# Varying a minibinder against a Brachypodium distachyon protease-family protein

The target was a ubiquitin-like protease family profile domain-containing protein from Brachypodium distachyon.

Target sequence: MAVKPRGRLGTNLAEAAIEYIQRFECPEDKVMLPFLQLWGESEKDKEGHWYTVSVNSNQWKFEILDSLRGPDDEELRLHSGEMVLNIKRAWREHYADAKMQIQDFTTEHISVPMQDNIDDCGFYMLEFLKKWDGRVVPAFGPDEIVETRKIITHRLITNQDFNEKKNAKKFIEQHSK

Starting binder sequence: SREREFKLSDDIRVRVDIDDDDGFRRVIIYITNSGGNTTIIHFFSRDDDDDSRALFLLFLLALLADDDR

Co-folded model of the target and the binder:
């Protein structure tokens, strides 16, 4: 069990939920990147924060969606700005000949539904993956997050067919080595 | 699964883990700065021919696949 009743979304459950959404619920023309920002030395520390970066190639911009830090938050602007610069540097170095050029993409911080506690960022991130349409995230609040928490927990814990297929694949891969 | 590490710059180290599962690709990117702070980027997609998805996949795979060249 990776979901606490009132705590943060655990990383393992978050990854499973992201995979499910991107495999089965996300339109293929959306590029939405969940970012888990960690403070300190541990990648698995509970001090992490989920936010989302959308790459909008049609409008030549990166879009930052963060349910805890508003568009004017200085740390978010610095961190997301550093991440965008790293992406542009890697692109320039390795894909200078690509059809798409991203050097001149702007960064826009999107106004989104805001969490009212420090624990729900993962669930808000999952809602953004489902609901961001390139223009607006429809309003939702804590009641929807409670429901999202229940759905995710129920679907992932009780989906024995999905879990059994993943376990069988791991066994086959391990054996074939 | 494949794992690769790169320096993107003097101050930025990147580790990329790729795991293919039944036509679906799971990419986890760890970006660590000189202060030791890490940001993890999660990308999961099917193999596809969509230019938008392919373009972003090319970016992510540049951190990984092109070290064979």

All structures and effects on binding described here were computed predictions, not measurements.

## Trial 1: D20N and T39Y

D20N with T39Y was likely a large setback relative to the reference, meaning the best design so far, here the starting binder. Thr39, on the binder's fourth strand, had nestled against target Phe35, His79 and Met83 and hydrogen-bonded to His79. Binder Asp20 had made no lasting contact. The variant could not be placed reliably. Tyrosine may have been too bulky, although neither replacement was tested alone.

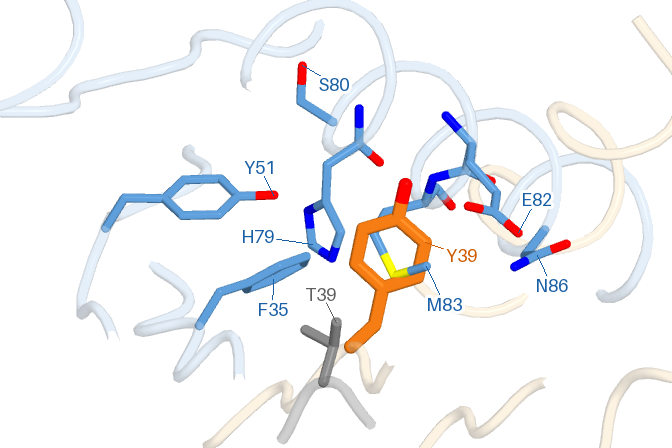
T39Y overlaid on the earlier pose near target Phe35, His79 and Met83, with the old side chain gray, the new one orange and target residues blue. In every panel, a dashed line is a polar contact in that particular model; a bond that most other predictions lack is treated as absent in the text.

## Trial 2: T39L and F44L

The predicted effect of T39L with F44L was strongly unfavorable for binding, and again no trustworthy pose emerged. Binder Phe44 had lain against target Ile18, Glu19 and Gln22. Both pairs tried so far enlarged binder residue 39 and removed its hydroxyl, suggesting that the site beside target His79 preferred something small and polar.

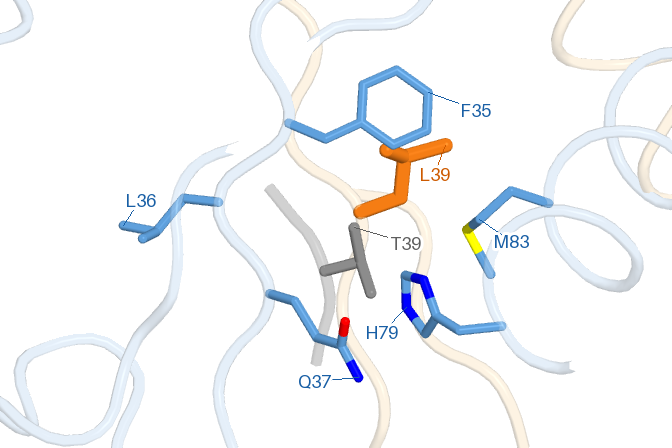
T39L overlaid on the earlier pose near target Phe35, His79 and Met83.

## Trial 3: R26M

The R26M variant showed improved predicted binding and became the reference. On the binder's third strand, Arg26 had formed a salt bridge with target Glu15, whereas methionine rested against target Glu19. Binder Asp19 and Asp22 gained salt bridges to target Lys166 and Lys165, respectively, while binder His42 lost touch with target Glu15. The new packing and charge pairs may have outweighed the losses.

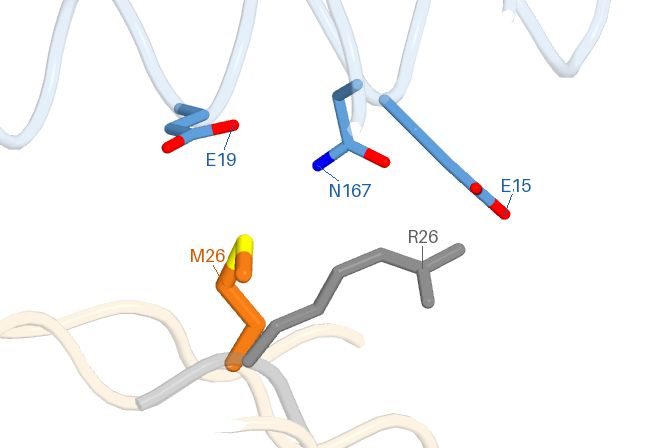
R26M with target Glu15, Glu19 and Asn167.

## Trial 4: S9T and I12V

For S9T with I12V, the computed call was improved binding, and both were carried forward. Binder Ser9, on the first strand, had only grazed target Arg89; threonine, with its extra methyl group, sat against it. Binder residue 12 remained marginal to target Asn86. Closer packing was a plausible cause, but the credit belonged to the pair.

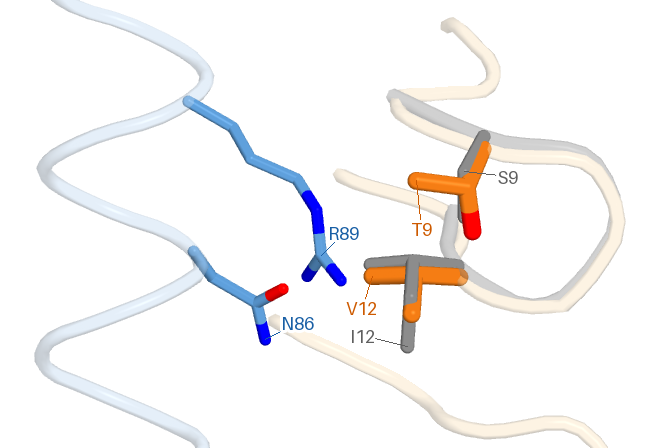
S9T and I12V with target Asn86 and Arg89.

## Trial 5: F43L

F43L was predicted to lower affinity and was dropped. Phe43, on the binder's fourth strand, had spanned target Val31 and Leu33, but leucine reached only Leu33. Binder Phe24 and Met26 also lost contacts with target Gln22 and Glu19, respectively. The broad ring probably covered this hydrophobic patch better.

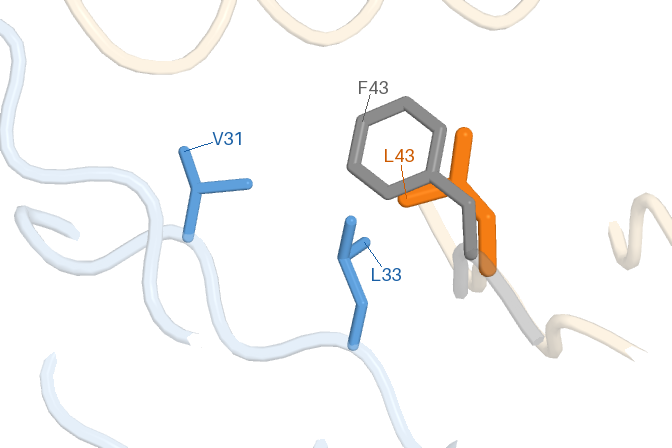
F43L with target Val31 and Leu33.

## Trial 6: L60F

As far as predicted binding went, L60F was beneficial, and it joined the reference. Leu60, in the binder's helix, had brushed target Tyr95, while phenylalanine made no consistent target contact. Elsewhere, binder Phe6 met target His94, and binder Asp21 engaged target Lys165 and the Lys166 backbone. Any benefit seemed indirect, perhaps through how the binder itself packed.

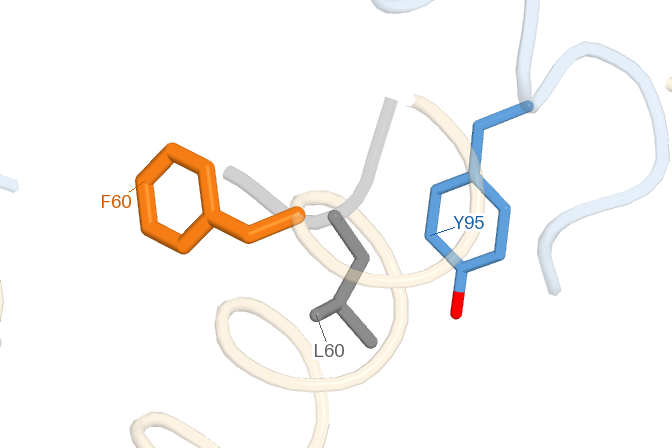
L60F with target Tyr95.

## Trial 7: D49S and L55E

D49S with L55E was likely an improvement, and both were kept. Binder loop residue 49 stayed clear of the target. In the helix, Leu55 had touched target Met100; glutamate preserved that contact and added packing and a hydrogen bond with target Tyr95. Binder Ser52 also gained a hydrogen bond to target Ser57. Glutamate's carbon stem and polar tip may have suited this mixed surface, though D49S could have contributed.

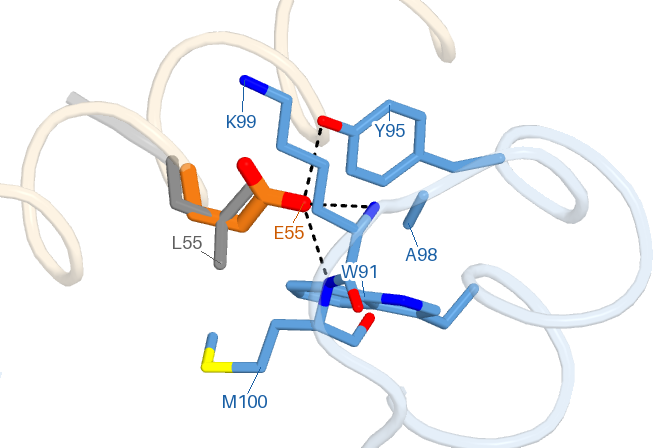
L55E with target Trp91, Tyr95, Lys99 and Met100.

## Trial 8: F44T and L58R

The computed effect of F44T with L58R was roughly neutral, so the reference stood. Binder Thr44 gave up the ring's packing against target Glu15, Ile18, Glu19 and Gln22, making a hydrogen bond from its backbone to Gln22 instead. Binder Arg58 stayed against target Tyr95 and added a hydrogen bond to it. Polar gains may have offset the lost packing.

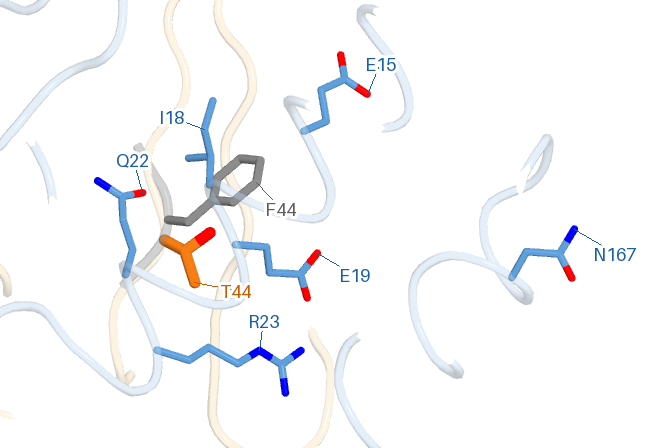
F44T with target Glu15, Ile18, Glu19 and Gln22.

## Trial 9: F59W

The F59W variant showed reduced predicted binding and was set aside. Phe59, in the binder's helix, had sat against target Ala90, Trp91 and Tyr95. Tryptophan retained these and also reached target Ile87, so the contacts did not explain the decline. The larger ring may have fitted with some strain.

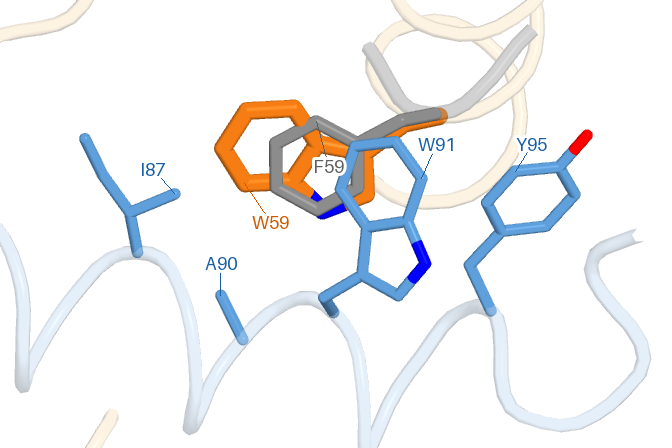
F59W with target Ile87, Ala90, Trp91 and Tyr95.

## Trial 10: L58Y

For L58Y, the predicted call was essentially unchanged binding, and the reference kept leucine. Both binder side chains leaned on target Tyr95, although the variant lost the hydrogen bond from binder Ser52 to target Ser57. Since arginine had also made this contact, the position appeared tolerant.

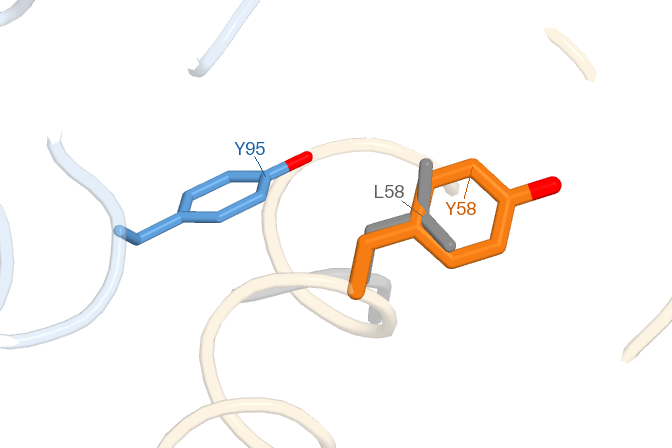
L58Y with target Tyr95.

## Trial 11: H42Q and F56Y

H42Q with F56Y was predicted to lower affinity sharply and was discarded. Binder His42 had fitted among target Ile18, Pro34 and Trp50, its side chain hydrogen-bonding to the Pro34 backbone. Glutamine kept the backbone pairing with Pro34 but turned toward target Glu15 and Ile18. Binder Phe56 had touched target Val31, Val55, Trp91 and Met100, whereas tyrosine retained only Met100, perhaps because its hydroxyl suited the greasy pocket poorly. Either loss could have been responsible.

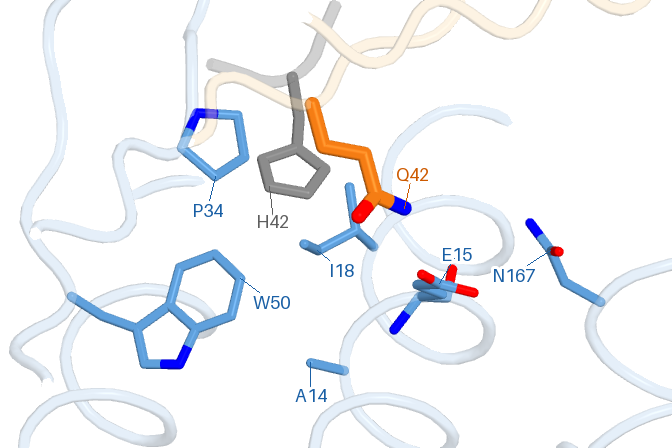
H42Q with target Glu15, Ile18, Pro34 and Trp50.

## Trial 12: F43P

For predicted binding, F43P was highly detrimental, and it was not adopted. Like leucine earlier, proline touched target Leu33 but missed Val31. Neighboring binder His42 also lost its packing and side-chain hydrogen bond with target Pro34. Proline lacks an amide hydrogen and restricts the backbone, so it probably distorted the strand that paired with the target.

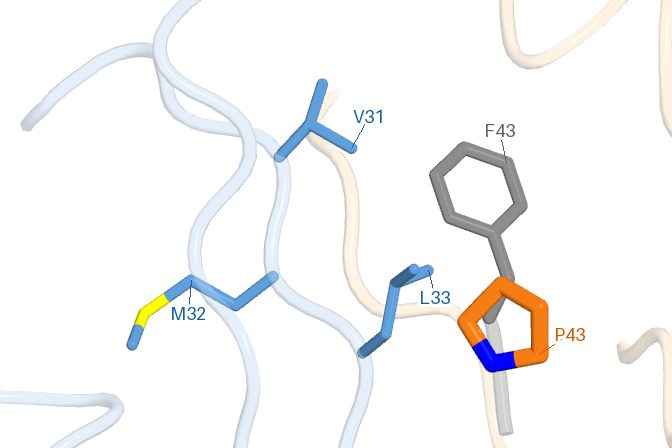
F43P with target Val31, Met32 and Leu33.

## Trial 13: R15M and R53W

R15M with R53W was likely a major setback, leaving the reference in place. Binder Arg15 had only skimmed target Glu43, and methionine lost that contact. Arg53, in the binder's helix, had hydrogen-bonded to target Gln22 and the backbones of Glu28 and Lys30; tryptophan kept only the packing against target Val31. Losing this polar network was the likelier cause, though it was not isolated.

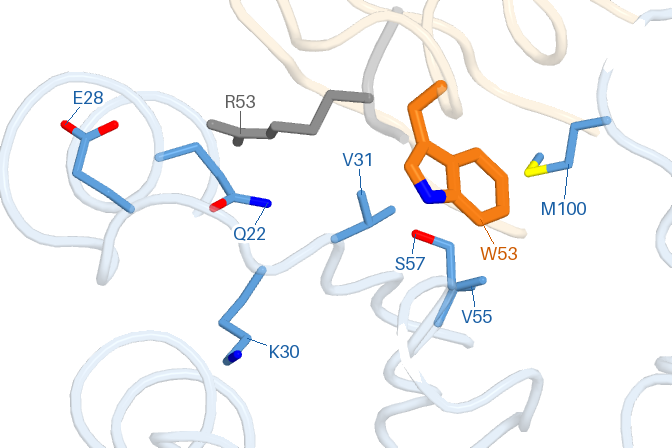
R53W with target Gln22, Glu28, Lys30 and Val31.

## Trial 14: I31V

The predicted effect of I31V was about neutral, and it was not carried forward. On the binder's third strand, valine met target Met83 as isoleucine had. Other contacts came and went, but either branched hydrophobic side chain apparently sufficed.

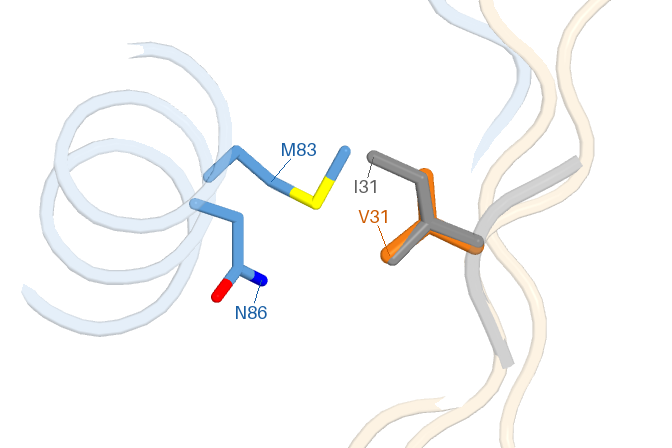
I31V with target Met83 and Asn86.

## Trial 15: L8I and I28V

The variant with L8I and I28V showed little change in predicted binding and was not kept. Binder Ile8 held on to target Asn86 but lost leucine's contacts with Arg89 and Ala90. Binder residue 28 lost a faint contact with target Glu15, which gained a hydrogen bond from binder His42. The lost contacts were either minor or compensated.

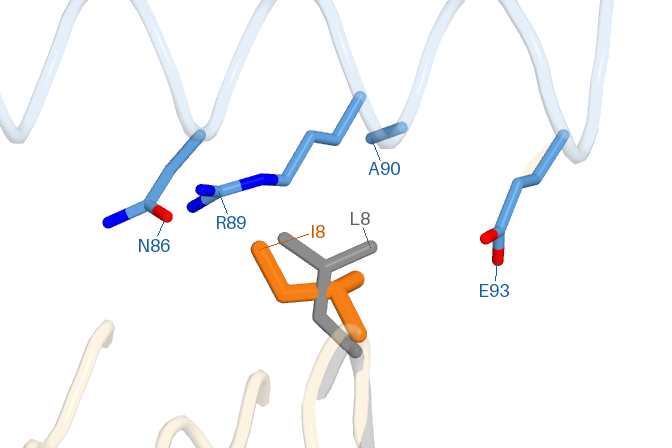
L8I with target Asn86, Arg89 and Ala90.

## Trial 16: S52P

For S52P, the computed call was about the same binding, so serine stayed. Proline traded the hydrogen bond to target Ser57 for glancing contacts with target Asp29, Val31, Ser57 and Met100. It is often tolerated near the start of a helix, which may explain its mild effect at this binder position.

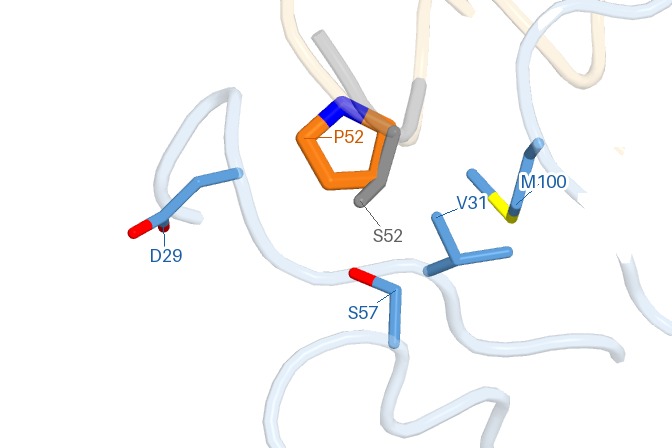
S52P with target Asp29, Val31, Ser57 and Met100.

## Trial 17: F6L

F6L was predicted to roughly preserve affinity and did not displace the reference. Phe6, on the binder's first strand, had rested against target His94, which leucine only just reached. That ring contact seemed to contribute little.

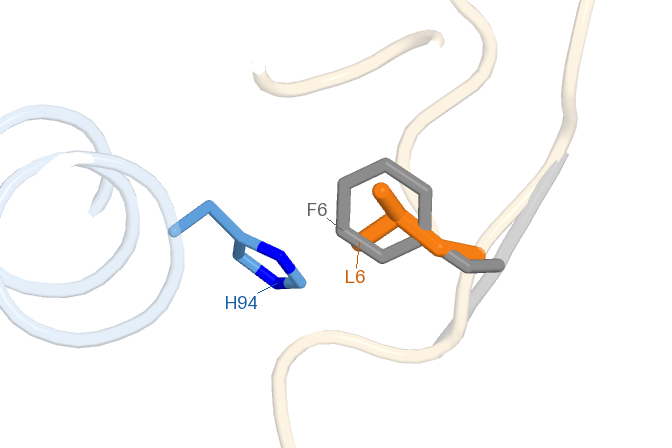
F6L with target His94.

## What the predictions favored

The best design came from trial 7 and carried S9T, I12V, R26M, D49S, L55E and L60F. Its interface was modelled with confidence, and its predicted binding was far better than that of the start.

Final binder sequence: SREREFKLTDDVRVRVDIDDDDGFRMVIIYITNSGGNTTIIHFFSRDDSDDSRAEFLLFFLALLADDDR

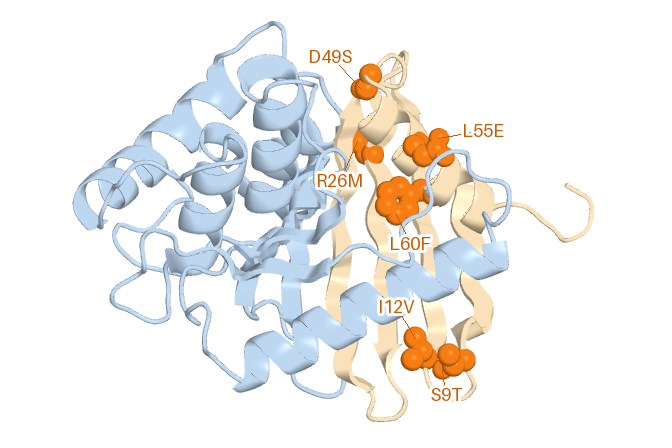
The whole final complex, with the target pale blue, the binder pale orange and side chains differing from the start as orange spheres.

The predictions favored an undistorted fourth binder strand pairing its backbone with target Pro34, Leu36 and Leu38. Along it, they preferred small, polar Thr39 by target His79, the His42 ring by target Pro34 and Trp50, and aromatic Phe43 over target Val31 and Leu33.

In the binder's helix, they favored Arg53 donating hydrogen bonds to the target's Glu28 and Lys30 backbone, Glu55 reaching target Tyr95, and phenylalanines at 56 and 59 filling the hydrophobic surface around target Trp91. Elsewhere in the binder, Met26 and Phe60 each helped alone, and Thr9 with Val12 helped as a pair. Binder positions 6, 31, 52 and 58 tolerated the alternatives tried.

The clearest things to avoid were leucine or proline at binder position 43 and tryptophan at 59. Larger residues at 39, glutamine at 42, tryptophan at 53 and tyrosine at 56 also looked unfavorable, though each was tried only alongside another replacement.